The target was an acylphosphatase from Hyphomicrobiales.

Target sequence: MTQNGNKQTELFRFSGDVNKPDFLHWICHRANRLGLNGWVREDVSAKSIEVLASGPEELLDAMELGCSLGPITVWVEDVERYPHKSDSPVPNGFNILNPVD

Starting nanobody, numbered sequentially rather than by an antibody scheme: QVQLQESGGGLVEAGGSLRLSCLGSGLISSLNAMGWFRQAPGKEREFVASIESSGGNTNYADSVKGRFTISRDNAKNTVYLQMSSLKPEDTAVYYCAGDLRSGGVVWGQGTQVTVSS

Co-folded model of the target and the binder:
């Protein structure tokens, strides 16, 4: 993967009928193929999936485009994307975290 | 290789409508989805809408829900963005994007939409 562009760190929230284990794995697989760092986790009370992703903006756009539709087992109703003010370093690699409520 | 070419941009008064087109050529079968992003002067590029290449599933940014409709004509390898009730804040360069099954993204060159008040 190219390292010529500036990395951005952004938070995504995908809402709808999305709280499925296969969506978490699908997102993680996609992030790893794109070379993005960060994590994905379920937010149970908000009926949403959160993704923190760090990488070139073009690849964050690709993550957003794919996740806006997701795999056949989910129904994504809303897509939100925010710049992320980091309180801590973005982890190296991309992992699934434990759910929050 | 997949190539995307946008058309249909222009100047329109607030409240008006435009239809953007994105013509795909080359290895169209390599796309899982197509979509639209836009970038206003001095702002970050933002997601607008997406559509599956083989299904009817679509999605929209909140700022355009109810006003924009994405659609596809497979016979013409073309994705459309019908924009209605346009506002000055919709002024931007609109980019067509293709989600590659291989895991990347392909971009068109963009088409300018300008909404005057």

All structures and binding effects here are model predictions, and experiments might show something different.

There was reason to expect that mutating the binder's I to L at position 51, in CDR2, would weaken binding. I51 had only grazed the target's L69, and with L51 the complex could not be modelled reliably. So small a contact hardly explained this; the β-branched side chain may have supported the binder's own fold. The starting sequence remained the working design.

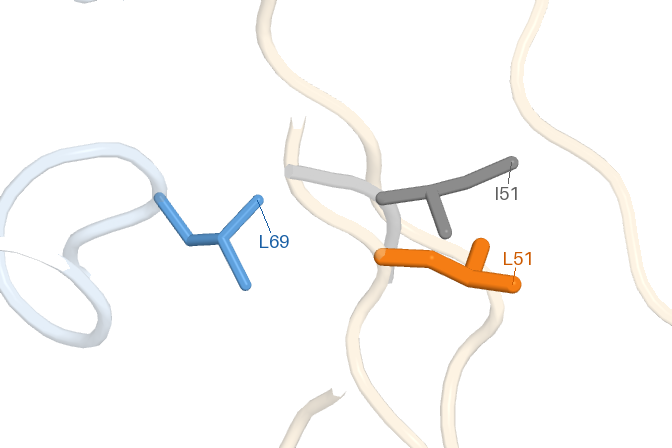
I to L at position 51 beside target L69, with the old side chain gray, the new one orange and target residues blue. Throughout, dashed lines are the polar contacts of just the one model drawn; the text goes by what most predictions agree on, which may be fewer bonds.

Combining I to V at position 51 with A to P at position 97, in CDR3, likely disfavored complex formation. A97 had lain at the edge of target L65, and the variant had no dependable binding geometry. Proline could have distorted the base of the loop, but the two effects were inseparable. Neither mutation was kept.

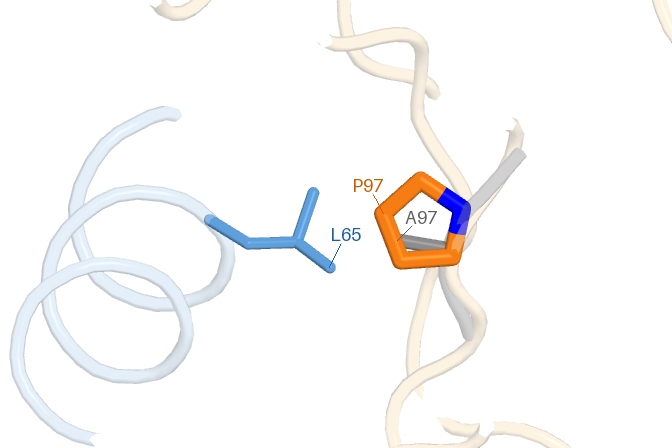
A to P at position 97 near target L65, overlaid on the earlier design's pose.

Against the working design, the variant with S to T at position 50 and D to S at position 99 lost on predicted affinity. In CDR2, S50 had hydrogen-bonded to target S68 and rested against L69; in CDR3, D99 had formed a salt bridge with target R30 and contacted L65. The variant's placement was uncertain. Losing the charge was a plausible cause, though the added methyl at 50 could also have mattered. Both were dropped.

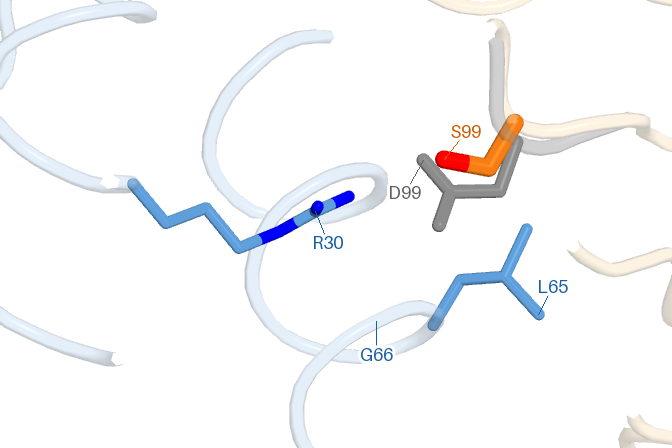
D to S at position 99 with target R30, L65 and G66, overlaid on the earlier design's pose.

E to R at position 52, in CDR2, was expected to make binding much stronger. E52 had simply leaned on target L69. R52 kept that contact and hydrogen-bonded to the backbone of L69 and G70, probably because arginine can donate to exposed carbonyls where glutamate cannot. Elsewhere, binder N57 reached target W75 and binder W107 engaged target E58, while binder R101 lost a hydrogen bond to target R33. This became the working design.

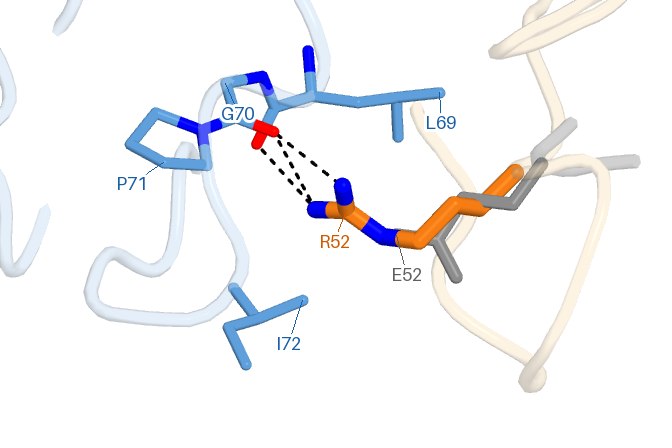
E to R at position 52 beside target L69, G70, P71 and I72.

D to E at position 99 likely disfavored complex formation, by a wide margin. Both acids paired with target R30 and touched L65, and the only contact lost was between binder N57 and target W75. The contacts did not explain so large a drop. D99 stayed.

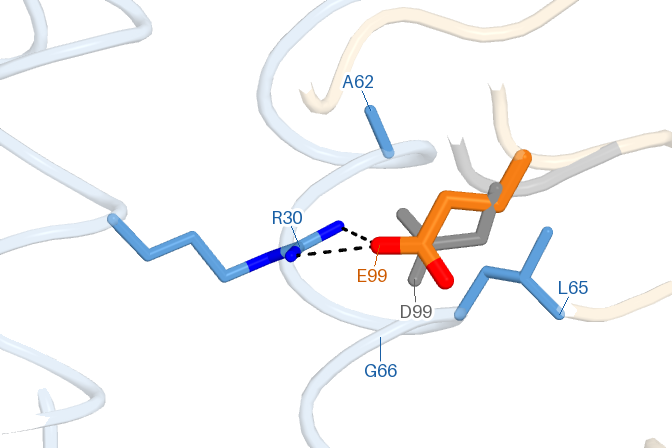
D to E at position 99 with target R30, A62, L65 and G66.

A variant combining I to V at position 28, N to K at position 57 and D to E at position 99 lost to the working design on predicted affinity. Position 28, in CDR1, made no lasting target contact either way. In CDR2, K57 retained the contact with target W75 and added L69, including a backbone hydrogen bond, while E99 kept the bridge to target R30. Given the previous variant, E99 was the likeliest liability. None was carried forward.

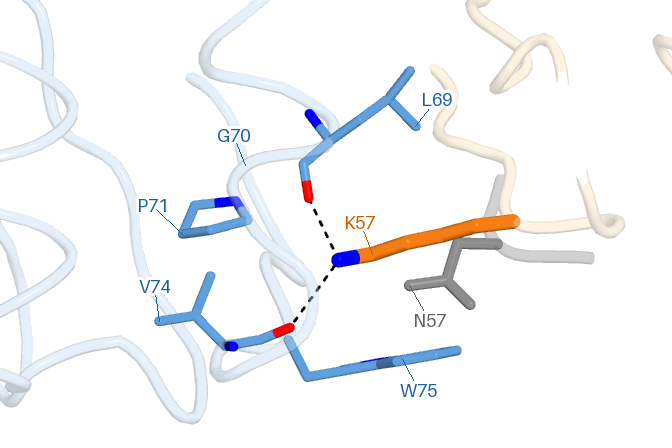
N to K at position 57 with target L69, G70, P71, V74 and W75.

There was reason to expect that G to I at position 35, in CDR1, would make binding far weaker. G35 had just brushed target L65, and I35 left the model without a convincing complex. A bulky side chain probably crowded the space that L65 occupied. G35 was retained.

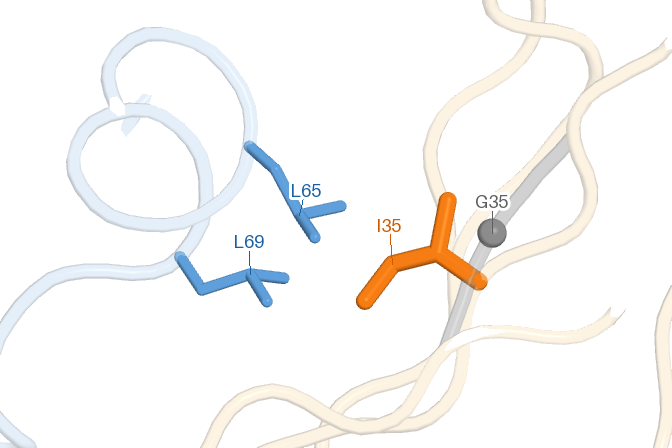
G to I at position 35 near target L65 and L69.

R to A at position 52 likely disfavored complex formation. Alanine gave up the hydrogen bonds to the backbone of target L69 and G70 and scarcely reached L69. Binder N57 settled against L69, apparently without making up the loss. R52 stayed.

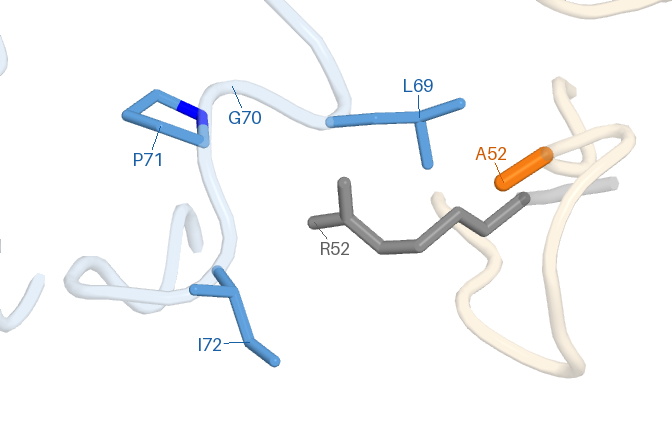
R to A at position 52 beside target L69, G70, P71 and I72.

The variant with G to S at position 104, in CDR3, roughly tied with the working design on predicted affinity. G104 had skimmed target L34 and A62, whereas S104 skimmed only L34, and neighboring V105 picked up target L65. The small hydroxyl seemed tolerated but found no partner, and it was not adopted.

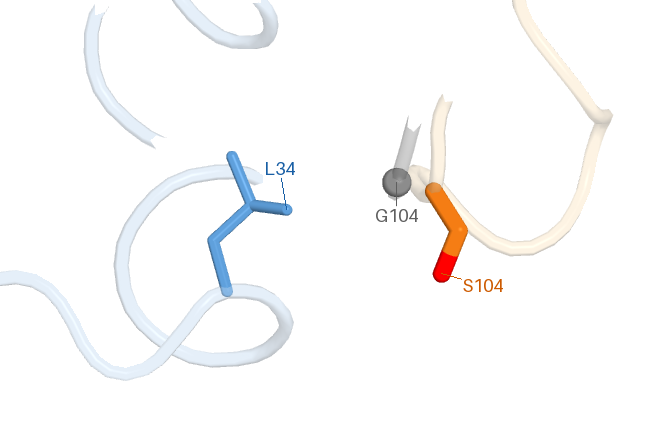
G to S at position 104 near target L34.

D to P at position 99 was expected to weaken binding greatly. D99 had contacted target R30 and L65, and the proline variant could not be placed with confidence. Proline removed the charge and restricted the CDR3 backbone, either of which could have been responsible. The working design was unchanged.

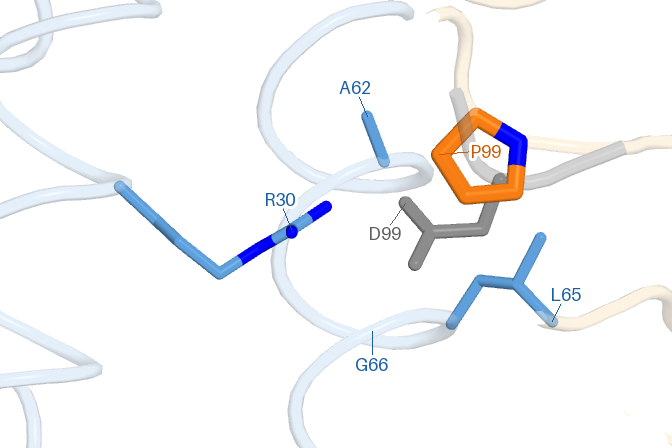
D to P at position 99 with target R30, A62, L65 and G66, overlaid on the earlier design's pose.

S to R at position 50, together with G to P at position 98 in CDR3, likely disfavored complex formation strongly. S50 had fitted against target S68 and L69, and G98 had grazed L65. No reliable arrangement emerged for the variant. Arginine may have been too large and proline too rigid so close to the target helix, but neither was tested alone. Both were discarded.

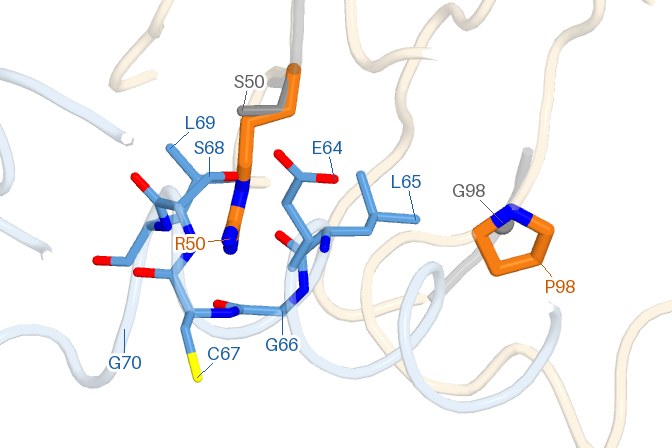
S to R at position 50 and G to P at position 98 along target E64 to G70, overlaid on the earlier design's pose.

Against the working design, the variant with G to Q at position 103, in CDR3, lost on predicted affinity. G103 had lightly touched target R30 and L34, but Q103 made no persistent contact. Binder S102 also traded its backbone hydrogen bond to target R33 for simple packing. The long polar side chain apparently offered nothing in return, and it was not kept.

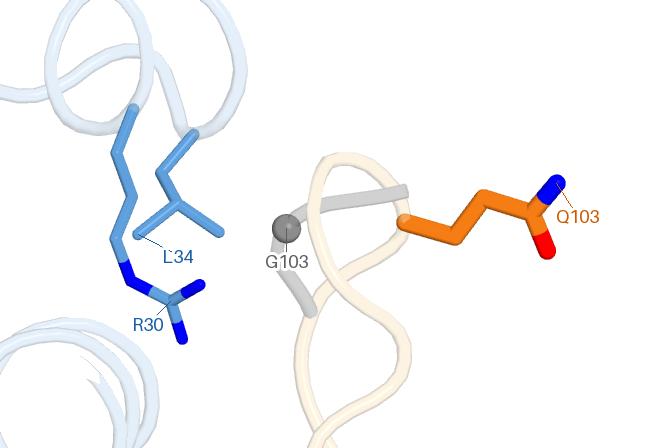
G to Q at position 103 near target R30 and L34.

There was reason to expect that G to P at position 103, with V to L at position 105, would strengthen binding. In CDR3, V105 had covered only target A62, whereas L105 spanned D61, A62 and L65. P103 just reached target R33 and L34, and the backbone hydrogen bond to R33 passed from binder S102 to R101. Binder N57 and D99 lost contact with target W75 and L65, respectively. Fuller hydrophobic coverage or a stiffer loop could have accounted for the gain. Both mutations entered the working design.

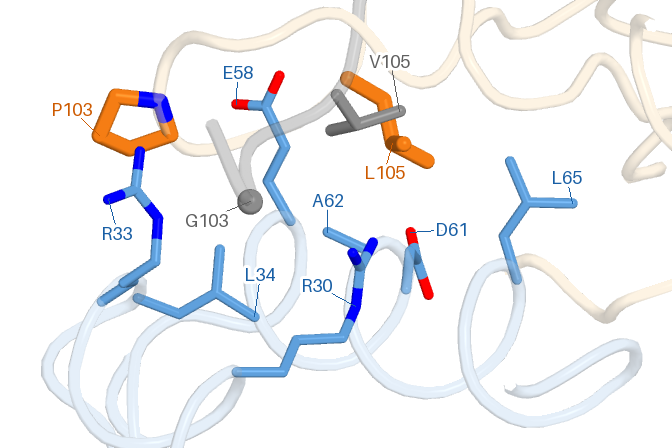
V to L at position 105 and G to P at position 103 with target R30, R33, L34, D61, A62 and L65.

R to L at position 52 likely disfavored complex formation severely. Leucine still lay against target L69 but could not hydrogen-bond to the backbone of L69 and G70. Binder N59 also lost packing against target S68, although N57 regained W75. Together with the glutamate and alanine results, this suggested that arginine's hydrogen bonds mattered more than bulk. R52 remained.

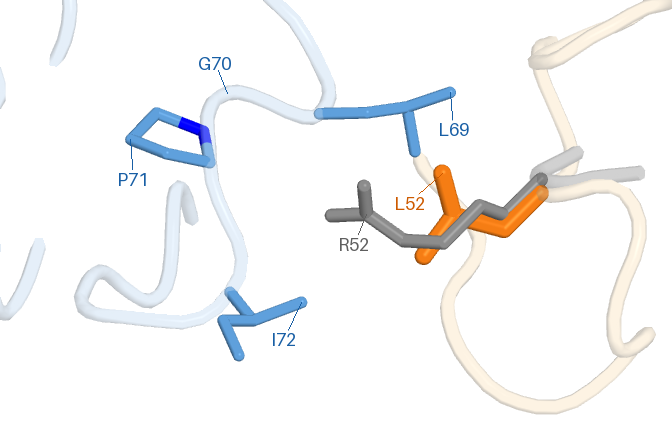
R to L at position 52 beside target L69, G70, P71 and I72.

The variant with N to K at position 57 alone beat the working design on predicted affinity. N57 had hardly reached target L69. K57 lay across L69 and W75 and hydrogen-bonded to the backbone of V76, while binder R52 gave up its packing against L69. Lysine's long aliphatic stem and terminal amine seemed to suit this mix of hydrophobic side chains and exposed backbone, a benefit perhaps masked in the earlier triple variant. K57 was carried forward.

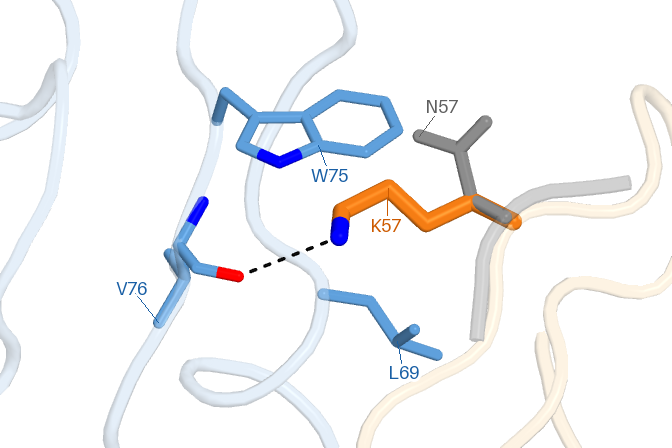
N to K at position 57 with target L69, W75 and V76.

Together, I to V at position 28, D to E at position 99 and G to A at position 104 were expected to strengthen binding. V28 stayed clear of the target, E99 preserved the bridge to target R30, and A104, like glycine, only skimmed target L34, L59 and A62. What changed was that binder P103 now pressed against target R30 and L34. The remodelled CDR3 may have accommodated the glutamate that had fared poorly before, but no single mutation could be credited. All three joined the working design.

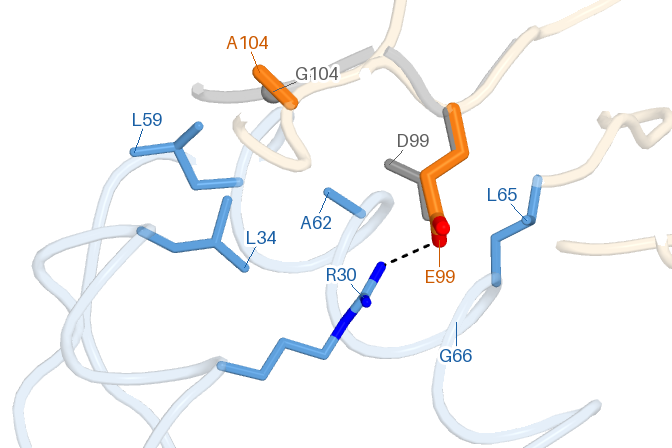
D to E at position 99 and G to A at position 104 with target R30, L34, L59, A62 and L65.

N to I at position 59, in CDR2, with E to D at position 99, likely disfavored complex formation heavily. N59 had hydrogen-bonded to the backbone of target S68 and V76. I59 touched more of the target, namely S68 and V76 through V79, but could form neither bond. D99 kept the bridge to target R30 and regained L65, and binder R52 regained L69, while P103 came away from R30. Covering backbone polar groups without pairing them may have been costly, though the reversion at 99 could have contributed. Neither was kept.

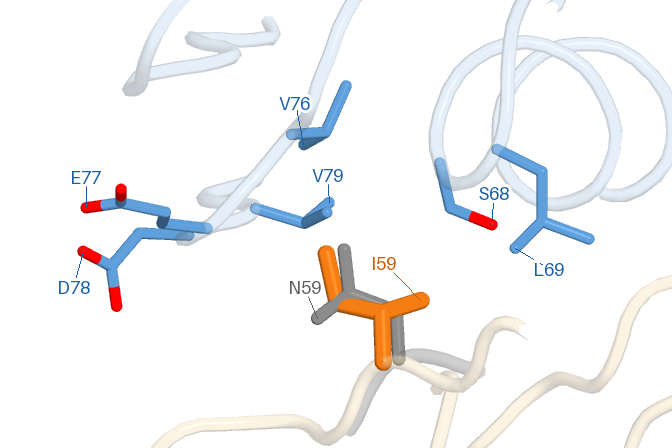
N to I at position 59 with target S68, L69 and V76 through V79.

The best design overall carried V28, R52, K57, E99, P103, A104 and L105. It had a confidently modelled interface and was predicted to bind far better than the starting nanobody.

Final sequence: QVQLQESGGGLVEAGGSLRLSCLGSGLVSSLNAMGWFRQAPGKEREFVASIRSSGGKTNYADSVKGRFTISRDNAKNTVYLQMSSLKPEDTAVYYCAGELRSPALVWGQGTQVTVSS

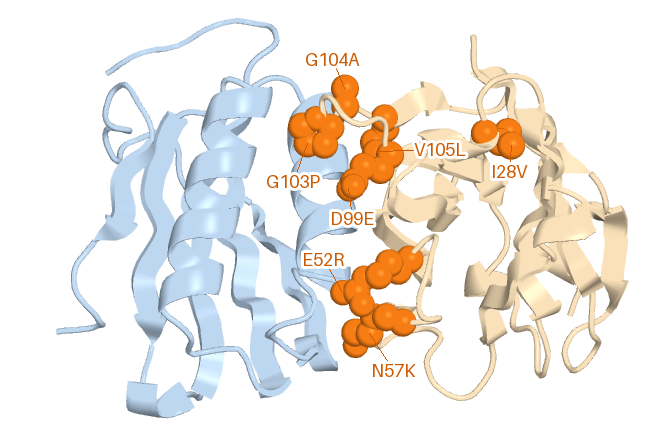
The whole final complex, with the target pale blue, the binder pale orange and side chains that differ from the start as orange spheres.

The predictions favored a binder that offered hydrogen bonds to the target's exposed backbone and hydrophobic cover to its helix. In CDR2, that meant R52 at target L69 and G70, the clearest single gain, with K57 across W75 and V76, N59 bonding to S68 and V76, and a small S50 beside S68. In CDR3, they favored an acid at 99 facing target R30, its preferred length apparently depending on the surrounding loop, along with P103 against R30, R33 and L34, a small residue at 104, and L105 over D61, A62 and L65. The binder's framework contributed F37, F47 and W107 against the helix, plus salt bridges from R45 to target D61 and from K65 to target D78, although none of these was varied.

The predictions argued against bulk at binder position 35, leucine at 51, nonpolar replacements at 52, proline at 99 and glutamine at 103. Larger residues at 50, proline at 97 or 98 and isoleucine at 59 were also suspect, but appeared only alongside other mutations. Extra contacts did not reliably improve predicted binding when they came at the expense of backbone hydrogen bonds.